# Mutating a nanobody against a GspG domain protein

The target is the type II secretion system protein GspG C-terminal domain-containing protein from Planctomycetia.

Target sequence: MLLLLAVSPGCNKYDYVLAQTNNLRAISLACQLYHSSYGTYPEELIEPELAPFLGGDFTLLVDEWGNSVNYQVTEKGFVLSSPGPDGESGTDDDIHMTHPEPDQ

Starting nanobody, numbered sequentially along the chain: QVQLVESGGGLVRPGGSLRLSCAASGSISVIIRFGWYRQAPGKQRELVARITAKGRTDYADSVKGRFTISRDNAKNAVYLQMNSLKPEDTAVYYCNARVLGRDDVDYWGQGTQVTVSS

The predicted pose of the binder on its target:
Amino acid sequence: MLLLLAVSPGCNKYDYVLAQTNNLRAISLACQLYHSSYGTYPEELIEPELAPFLGGDFTLLVDEWGNSVNYQVTEKGFVLSSPGPDGESGTDDDIHMTHPEPDQ
Amino acid sequence: QVQLVESGGGLVRPGGSLRLSCAASGSISVIIRFGWYRQAPGKQRELVARITAKGRTDYADSVKGRFTISRDNAKNAVYLQMNSLKPEDTAVYYCNARVLGRDDVDYWGQGTQVTVSS
């Protein structure tokens, strides 16, 4: 579905950060459903076995700025990140999502 | 492996139009972005236009308003519509595709010659 730019007076900007956060949530759910089915998390997001949980849409794995989404399996789950507008991991504009969410 | 095949180059008079095509084949997960690059004799290869999987485009200043990049995800193909061609557009044009993988990989076509001359 093509997202329309969110428009209010004085702002002509599509909210790429919100859209990408929602994309990461969709990927996270897919990995959790994969885990429910296979007993492990996927080793990489491009596994054919993950595709059904992504709705067959590997374009979710490309961020709103045209970079690939980063994925790392951890001892307890996984971390997703999007490099954001500058295309560089580890910068201020990265978007991260950790599952399970860390304790306080 | 992914192979890229360009077509549509040729000789055209100034002010004319050409449409370049590039088709990707092979074992393709998703093409993160397509790009068209060009290289004139004695010059560095330069980006002409780029289009992401979600349709975001970028153009070199020298071609804005004259060239249009588009892609067909179902065919794994990218196109460059070149209008109002100038002698300065003469170059070998290369298709580039970055493909999602464990590590992302750039693939390049062999190039197609575009010559703009009287």

Every structure and outcome here is predicted by a model, not measured in an experiment.

## Asp104→Thr

True or false: with Asp104→Thr in CDR3, the nanobody binds less well than its parent, the best design so far?

Prediction: True, it binds less well.

Neither the starting design nor this mutant can be placed reliably on the target, so contacts cannot explain the drop. Asp104 stays.

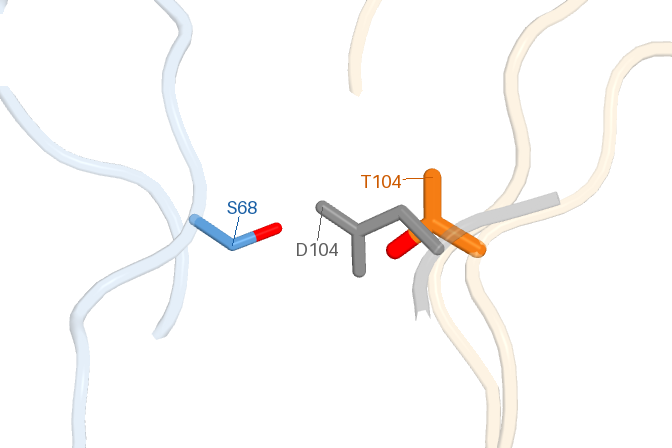
Asp104→Thr and target Ser68, with the old side chain in gray, the new one in orange and the target residue in blue. In every panel, a dashed line is a polar contact in that particular model; the description keeps to bonds found in a majority of the models.

## Ser29→Ile

Would the Ser29→Ile mutant bind better or worse than the parent?

Prediction: Better.

With serine at this CDR1 position, the nanobody has no well-defined binding mode. Isoleucine settles against target Ile46 and Phe58, suggesting that a hydrocarbon side chain anchors on this hydrophobic patch where a small polar one cannot. The mutant becomes the parent.

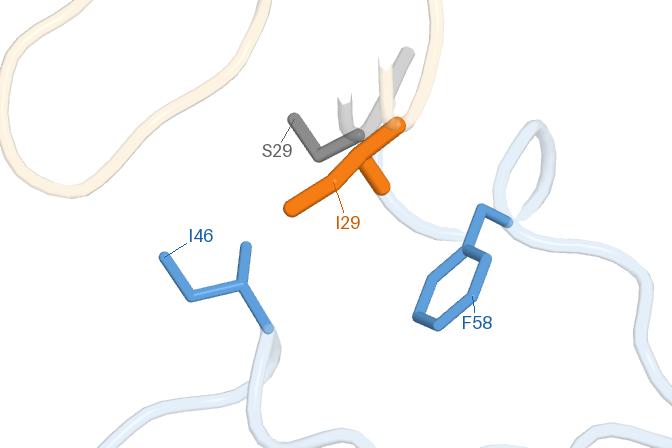
Ser29→Ile beside target Ile46 and Phe58.

## Ile29→Leu

Does Ile29→Leu leave the nanobody binding better or worse?

Prediction: Neither; binding looks about equal.

Leucine covers target Ile46 and Phe58 just as isoleucine does. The two isomers differ in branching, which this patch appears to tolerate. The parent keeps Ile29.

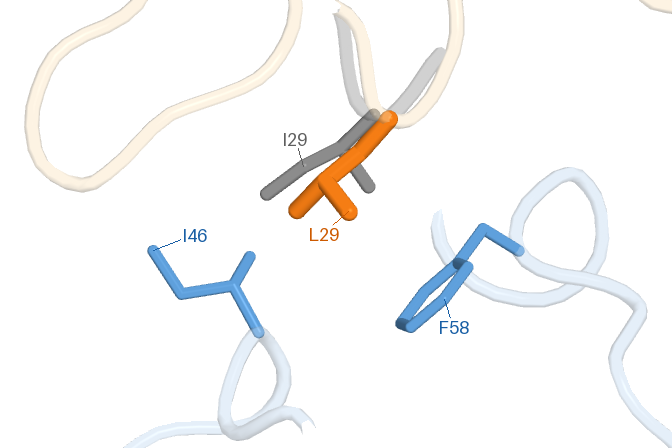
Ile29→Leu with target Ile46 and Phe58.

## Ala53→Thr + Leu100→Gly

Does Ala53→Thr + Leu100→Gly reduce binding?

Prediction: Yes, sharply.

In the parent, CDR2's Ala53 rests on target Thr59 and Val62, and CDR3's Leu100 on target Ile46 and Leu61. The mutant has no reliable placement. Removing leucine's hydrophobic side chain is a plausible cause, but threonine also brings a hydroxyl to a packed site, and the effects cannot be separated. Neither mutation is kept.

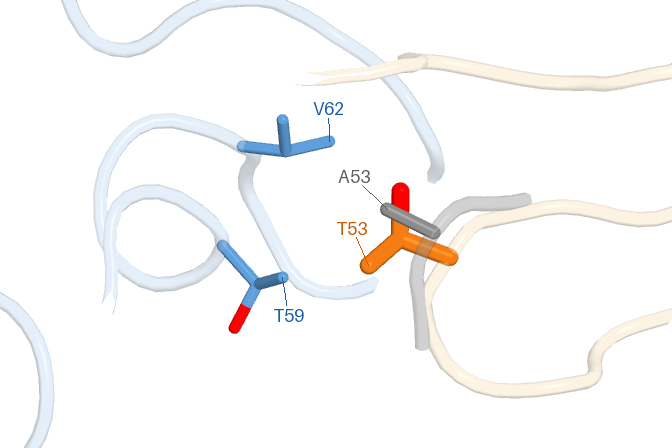
Ala53→Thr with target Thr59 and Val62.

## Lys54→Gln

For binding, is Lys54→Gln an upgrade or a downgrade?

Prediction: Neither; a sideways move.

Lys54 in CDR2 forms a salt bridge with target Glu64 and a hydrogen bond to the backbone of target Val62. Glutamine gives up the bridge but bonds to the target backbone at Thr59 and Val62, so the charge seems dispensable. Elsewhere, nanobody Arg102 loses its packing against target Glu44. Lys54 stays.

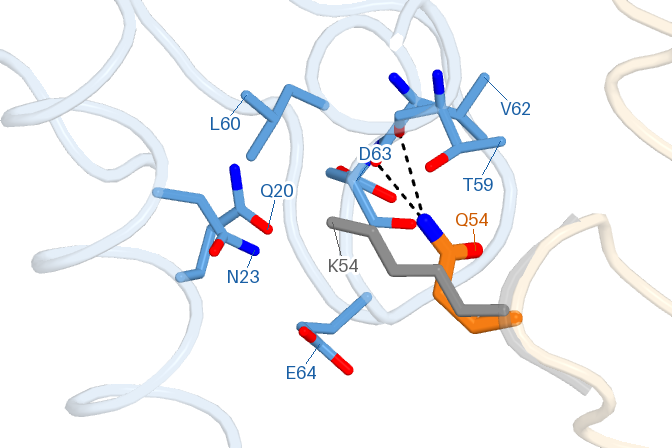
Lys54→Gln among target residues including Thr59, Val62 and Glu64.

## Ile29→Phe

Does binding rise after Ile29→Phe?

Prediction: No, it falls.

Phenylalanine retains the contacts with target Ile46 and Phe58 and also reaches target Leu61. Lost contacts therefore do not explain the fall; perhaps a rigid, flat ring fits less comfortably than a smaller aliphatic group. Ile29 stays.

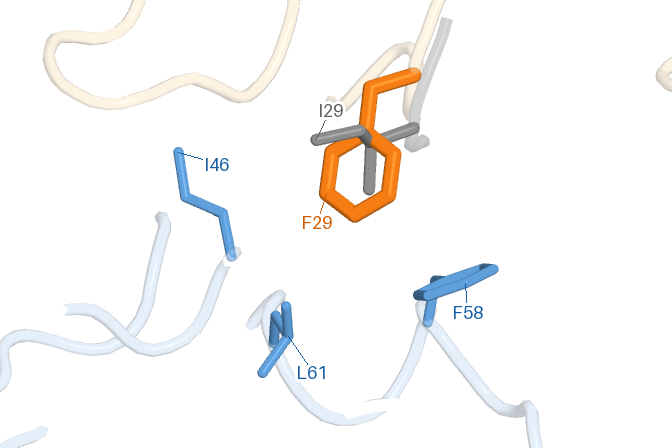
Ile29→Phe with target Ile46, Phe58 and Leu61.

## Arg56→Gln

True or false: with Arg56→Gln, the nanobody no longer binds as well as the parent?

Prediction: False; it binds about as well.

Arg56 in CDR2 hydrogen-bonds to target Tyr16, whereas glutamine bonds to the backbone of target Glu64. One polar contact apparently substitutes for the other. The parent keeps Arg56.

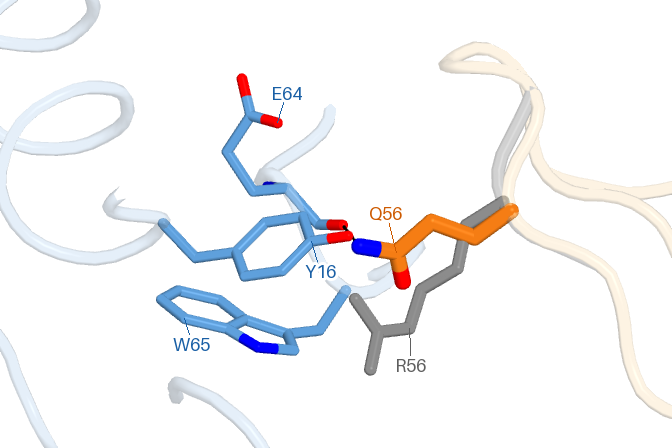
Arg56→Gln with target Tyr16, Glu64 and Trp65.

## Gly101→Ile

Would the Gly101→Ile mutant bind better or worse than the parent?

Prediction: Far worse.

Gly101 in CDR3 only grazes target Ile46, yet with isoleucine the nanobody loses its defined binding mode. There may be no room for a bulky side chain, or the loop may need backbone angles that glycine adopts most easily. Gly101 stays.

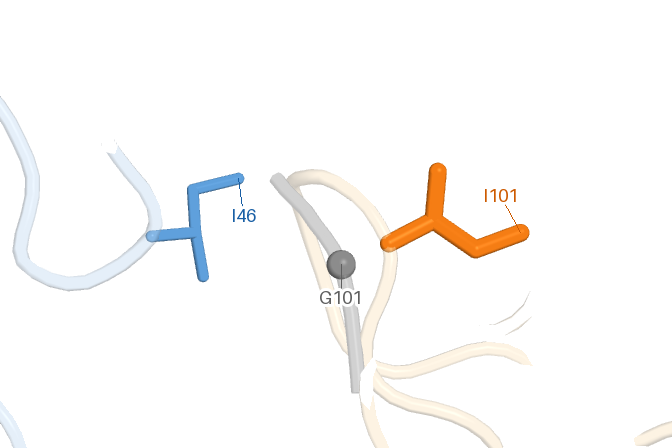
Gly101→Ile beside target Ile46.

## Thr52→Ser

Does Thr52→Ser leave binding better or worse?

Prediction: Neither; it looks about equal.

Thr52 in CDR2 lies against target Gly66. Serine, a methyl group smaller, only brushes that residue, which suggests that the closer packing contributes little. Thr52 is retained.

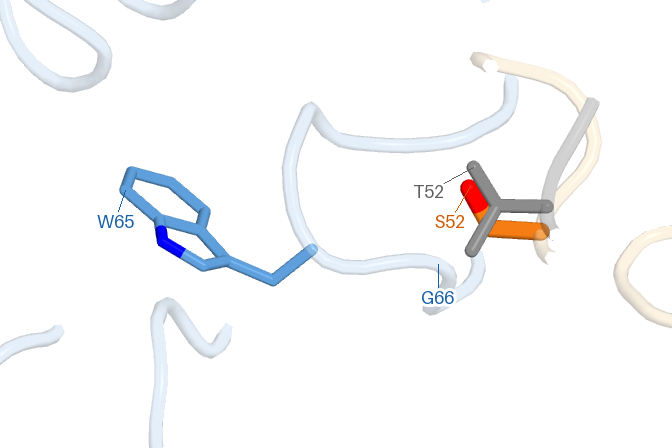
Thr52→Ser with target Trp65 and Gly66.

## Asp104→Thr with Ile29 present

Does Asp104→Thr reduce binding now that the parent carries Ile29?

Prediction: Yes, by a large margin.

Here Asp104 hydrogen-bonds to target Ser68, and with threonine the nanobody's placement becomes uncertain. Threonine's neutral hydroxyl probably cannot reproduce the reach and geometry of the carboxylate. Asp104 again stays.

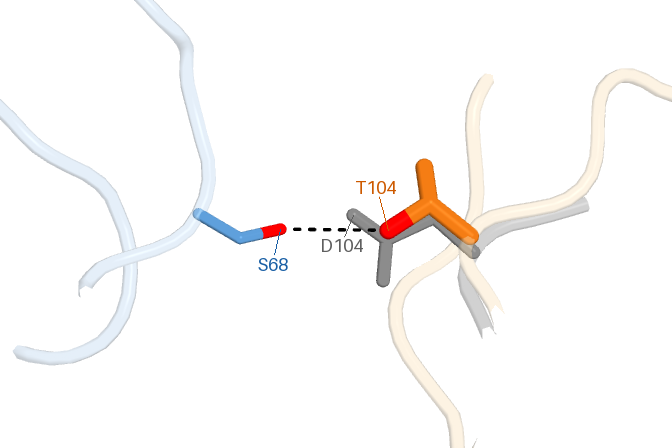
Asp104→Thr beside target Ser68.

## Ile32→Met + Asp103→Ile

For binding, is Ile32→Met + Asp103→Ile an upgrade or a downgrade?

Prediction: An upgrade.

Ile32 in CDR1 contacts target Val62 and Gly66; the longer, more flexible methionine lies across target Val62, Asn67 and Ser68. Nanobody Arg33 also gains a hydrogen bond to target Asn67. Position 103 in CDR3 makes no lasting target contact before or after, although removing its charge could matter indirectly. Neither mutation can take sole credit, and both enter the parent.

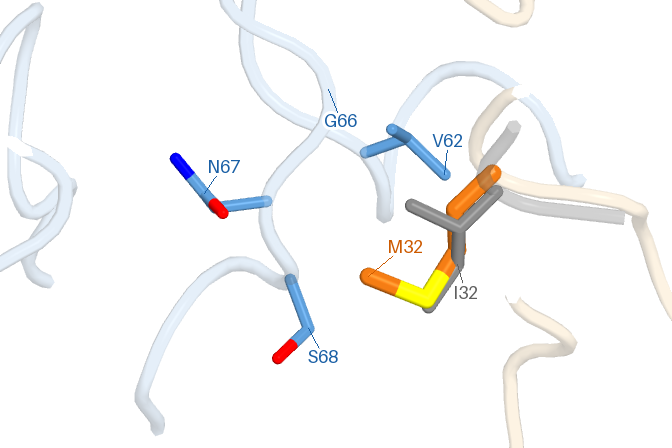
Ile32→Met with target Val62, Gly66, Asn67 and Ser68.

## Arg33→Tyr

Does binding rise after Arg33→Tyr?

Prediction: Yes, it rises.

Arg33 in CDR1 hydrogen-bonds to target Asn67 and the backbone of target Gly66. Tyrosine instead packs against Gly66, where the absence of a side chain may let a ring lie close. Nanobody Val30 and Leu100 also gain contacts with target Val62 and Ser68, respectively. A snugger fit seems to outweigh the lost bonds, and Tyr33 is carried forward.

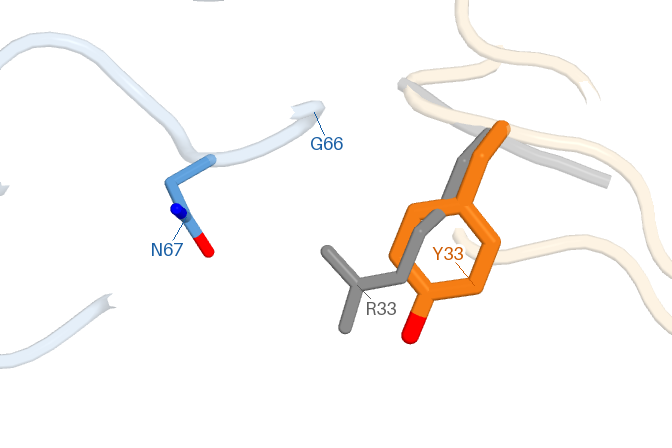
Arg33→Tyr with target Gly66 and Asn67.

## Arg56→Lys + Arg102→Met

True or false: with Arg56→Lys + Arg102→Met, the nanobody binds less well than the parent?

Prediction: False; it binds about as well.

In this parent, Arg56 only skims target Tyr16, Glu64 and Trp65; lysine sits more firmly on Tyr16 and Trp65. In CDR3, Met102 loses arginine's salt bridge to target Glu44 but still packs there and adds target Ile46. Nanobody Lys54 loses its bond to the backbone of target Val62. Gains and losses may cancel, and neither mutation is kept.

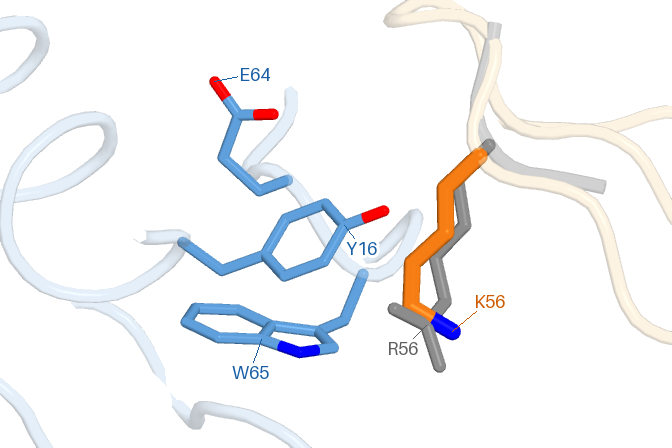
Arg56→Lys with target Tyr16, Glu64 and Trp65.

## Ile29→Tyr

Would the Ile29→Tyr mutant bind better or worse than the parent?

Prediction: Worse.

Like phenylalanine, tyrosine touches target Leu61 as well as Ile46 and Phe58. Nanobody Arg102 gains contact with target Ile46, while nanobody Lys54 loses its backbone bond to target Val62. Both rings fare poorly, pointing to a size or shape limit here. Ile29 stays.

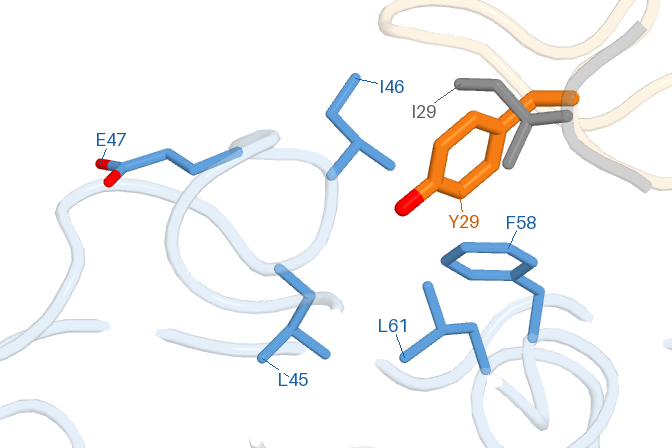
Ile29→Tyr among target residues including Ile46, Phe58 and Leu61.

## Met32→Gly

Does Met32→Gly leave the nanobody binding better or worse?

Prediction: Much worse.

Methionine spans target Val62, Asn67 and Ser68, while glycine hardly reaches Val62 and Gly66. Nanobody Leu100 also leaves target Ile46 and Leu61 for Val62, possibly shifting toward the vacated space. Side-chain bulk at position 32 thus seems to support neighboring packing too. Met32 is retained.

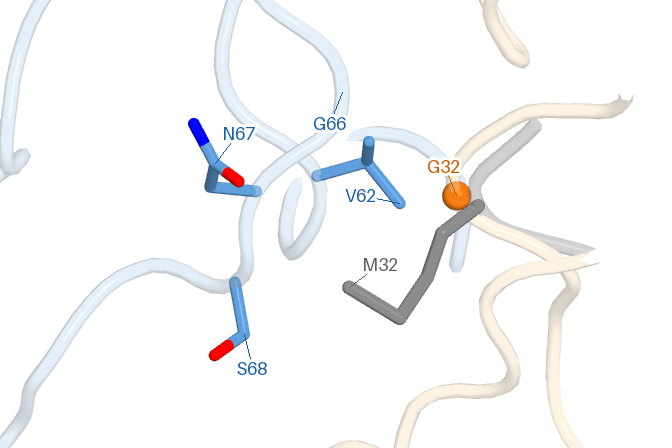
Met32→Gly with target Val62, Gly66, Asn67 and Ser68.

## Arg56→Val

Does Arg56→Val reduce binding?

Prediction: Yes, it reduces it.

Valine keeps arginine's faint contacts with target Tyr16 and Glu64 but misses Trp65. So small a change explains little. Since glutamine is tolerated, as is lysine in a double mutant, the site may prefer long polar side chains to a short, branched hydrophobic one. Arg56 stays.

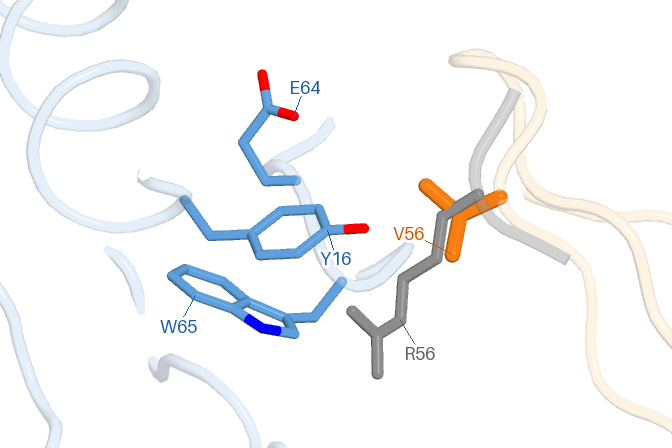
Arg56→Val with target Tyr16, Glu64 and Trp65.

## Arg102→Met

For binding, is Arg102→Met alone an upgrade or a downgrade?

Prediction: Neither; a sideways move.

Arginine both packs and pairs its charge with target Glu44. Methionine keeps the packing and extends it to target Ile46, plausibly making up for the salt bridge with hydrophobic contact. The parent keeps Arg102.

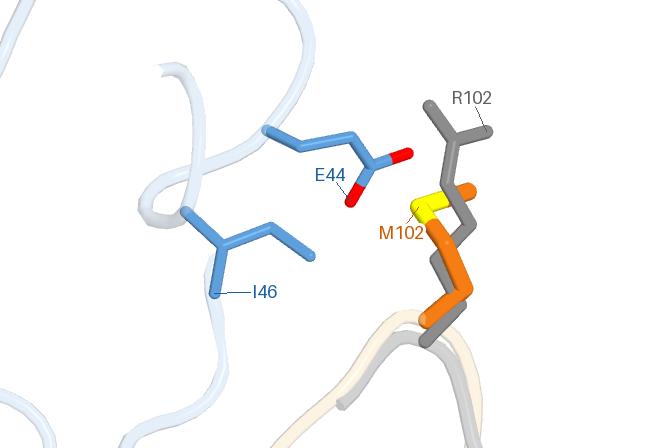
Arg102→Met with target Glu44 and Ile46.

## Ala53→Val

Does binding rise after Ala53→Val?

Prediction: Yes, it rises.

Valine meets the same target residues as alanine, Thr59 and Val62, and its extra methyl groups probably fill the space more fully. The gain comes although nanobody Leu100 loses contact with target Ser68. The similarly shaped threonine appears only alongside Leu100→Gly, so it offers no clean comparison. Val53 joins the parent.

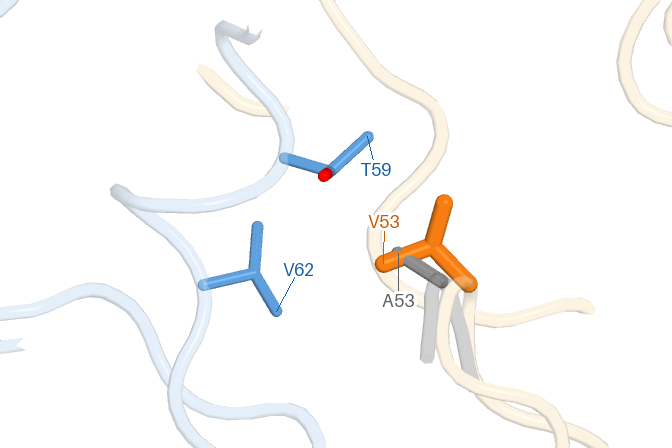
Ala53→Val with target Thr59 and Val62.

## Lys54→Met

True or false: with Lys54→Met, the nanobody no longer binds as well as the parent?

Prediction: True, it binds less well.

Lys54 now hydrogen-bonds to the target backbone at Thr59 and Val62 and lies along target Asp63 and Glu64. Methionine merely brushes Thr59 and Glu64, and nanobody Ile29 loses contact with target Ile46. Given that neutral glutamine is tolerated, the missing feature is probably a hydrogen-bond donor. Lys54 stays.

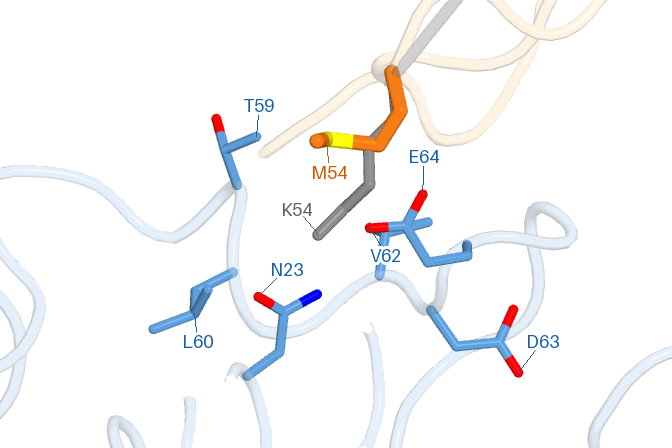
Lys54→Met among target residues including Thr59, Val62, Asp63 and Glu64.

## Ser29→Ile + Ile32→Met + Arg33→Tyr + Ala53→Val + Asp103→Ile

The best design overall carries these five mutations. It is predicted to bind far better than the starting nanobody, through a confidently modeled interface.

Final sequence: QVQLVESGGGLVRPGGSLRLSCAASGSIIVIMYFGWYRQAPGKQRELVARITVKGRTDYADSVKGRFTISRDNAKNAVYLQMNSLKPEDTAVYYCNARVLGRIDVDYWGQGTQVTVSS

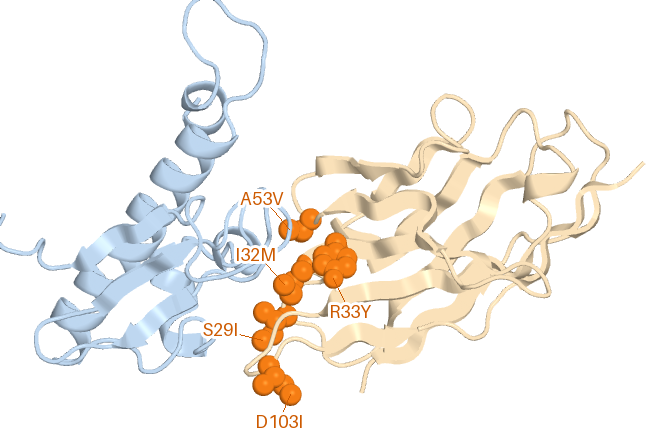
The final complex, with the target in pale blue, the nanobody in pale orange and the side chains that differ from the start as orange spheres.

## What this target wants from a binder

The predictions favor well-fitted hydrophobic side chains over target Ile46, Phe58, Leu61 and Val62. On the nanobody, that means isoleucine or leucine at 29, a substantial side chain such as methionine at 32, and valine at 53, with Val30 and Leu100 completing the cover. Tyrosine at 33 is favored over arginine against target Gly66.

Around this patch, they favor polar nanobody residues: a donor such as lysine or glutamine at 54 for the target backbone, aspartate at 104 for target Ser68, and a long polar side chain at 56. Nanobody Arg50 bonds to the backbone of target Trp65, though its importance is untested. Position 52 accepts threonine or serine, and 102 arginine or methionine; neither salt bridge, from 54 or 102, appears individually essential.

The predictions argue against aromatic rings at 29, glycine at 32, methionine at 54, valine at 56, isoleucine in place of Gly101, threonine at 104, and the pair Ala53→Thr + Leu100→Gly.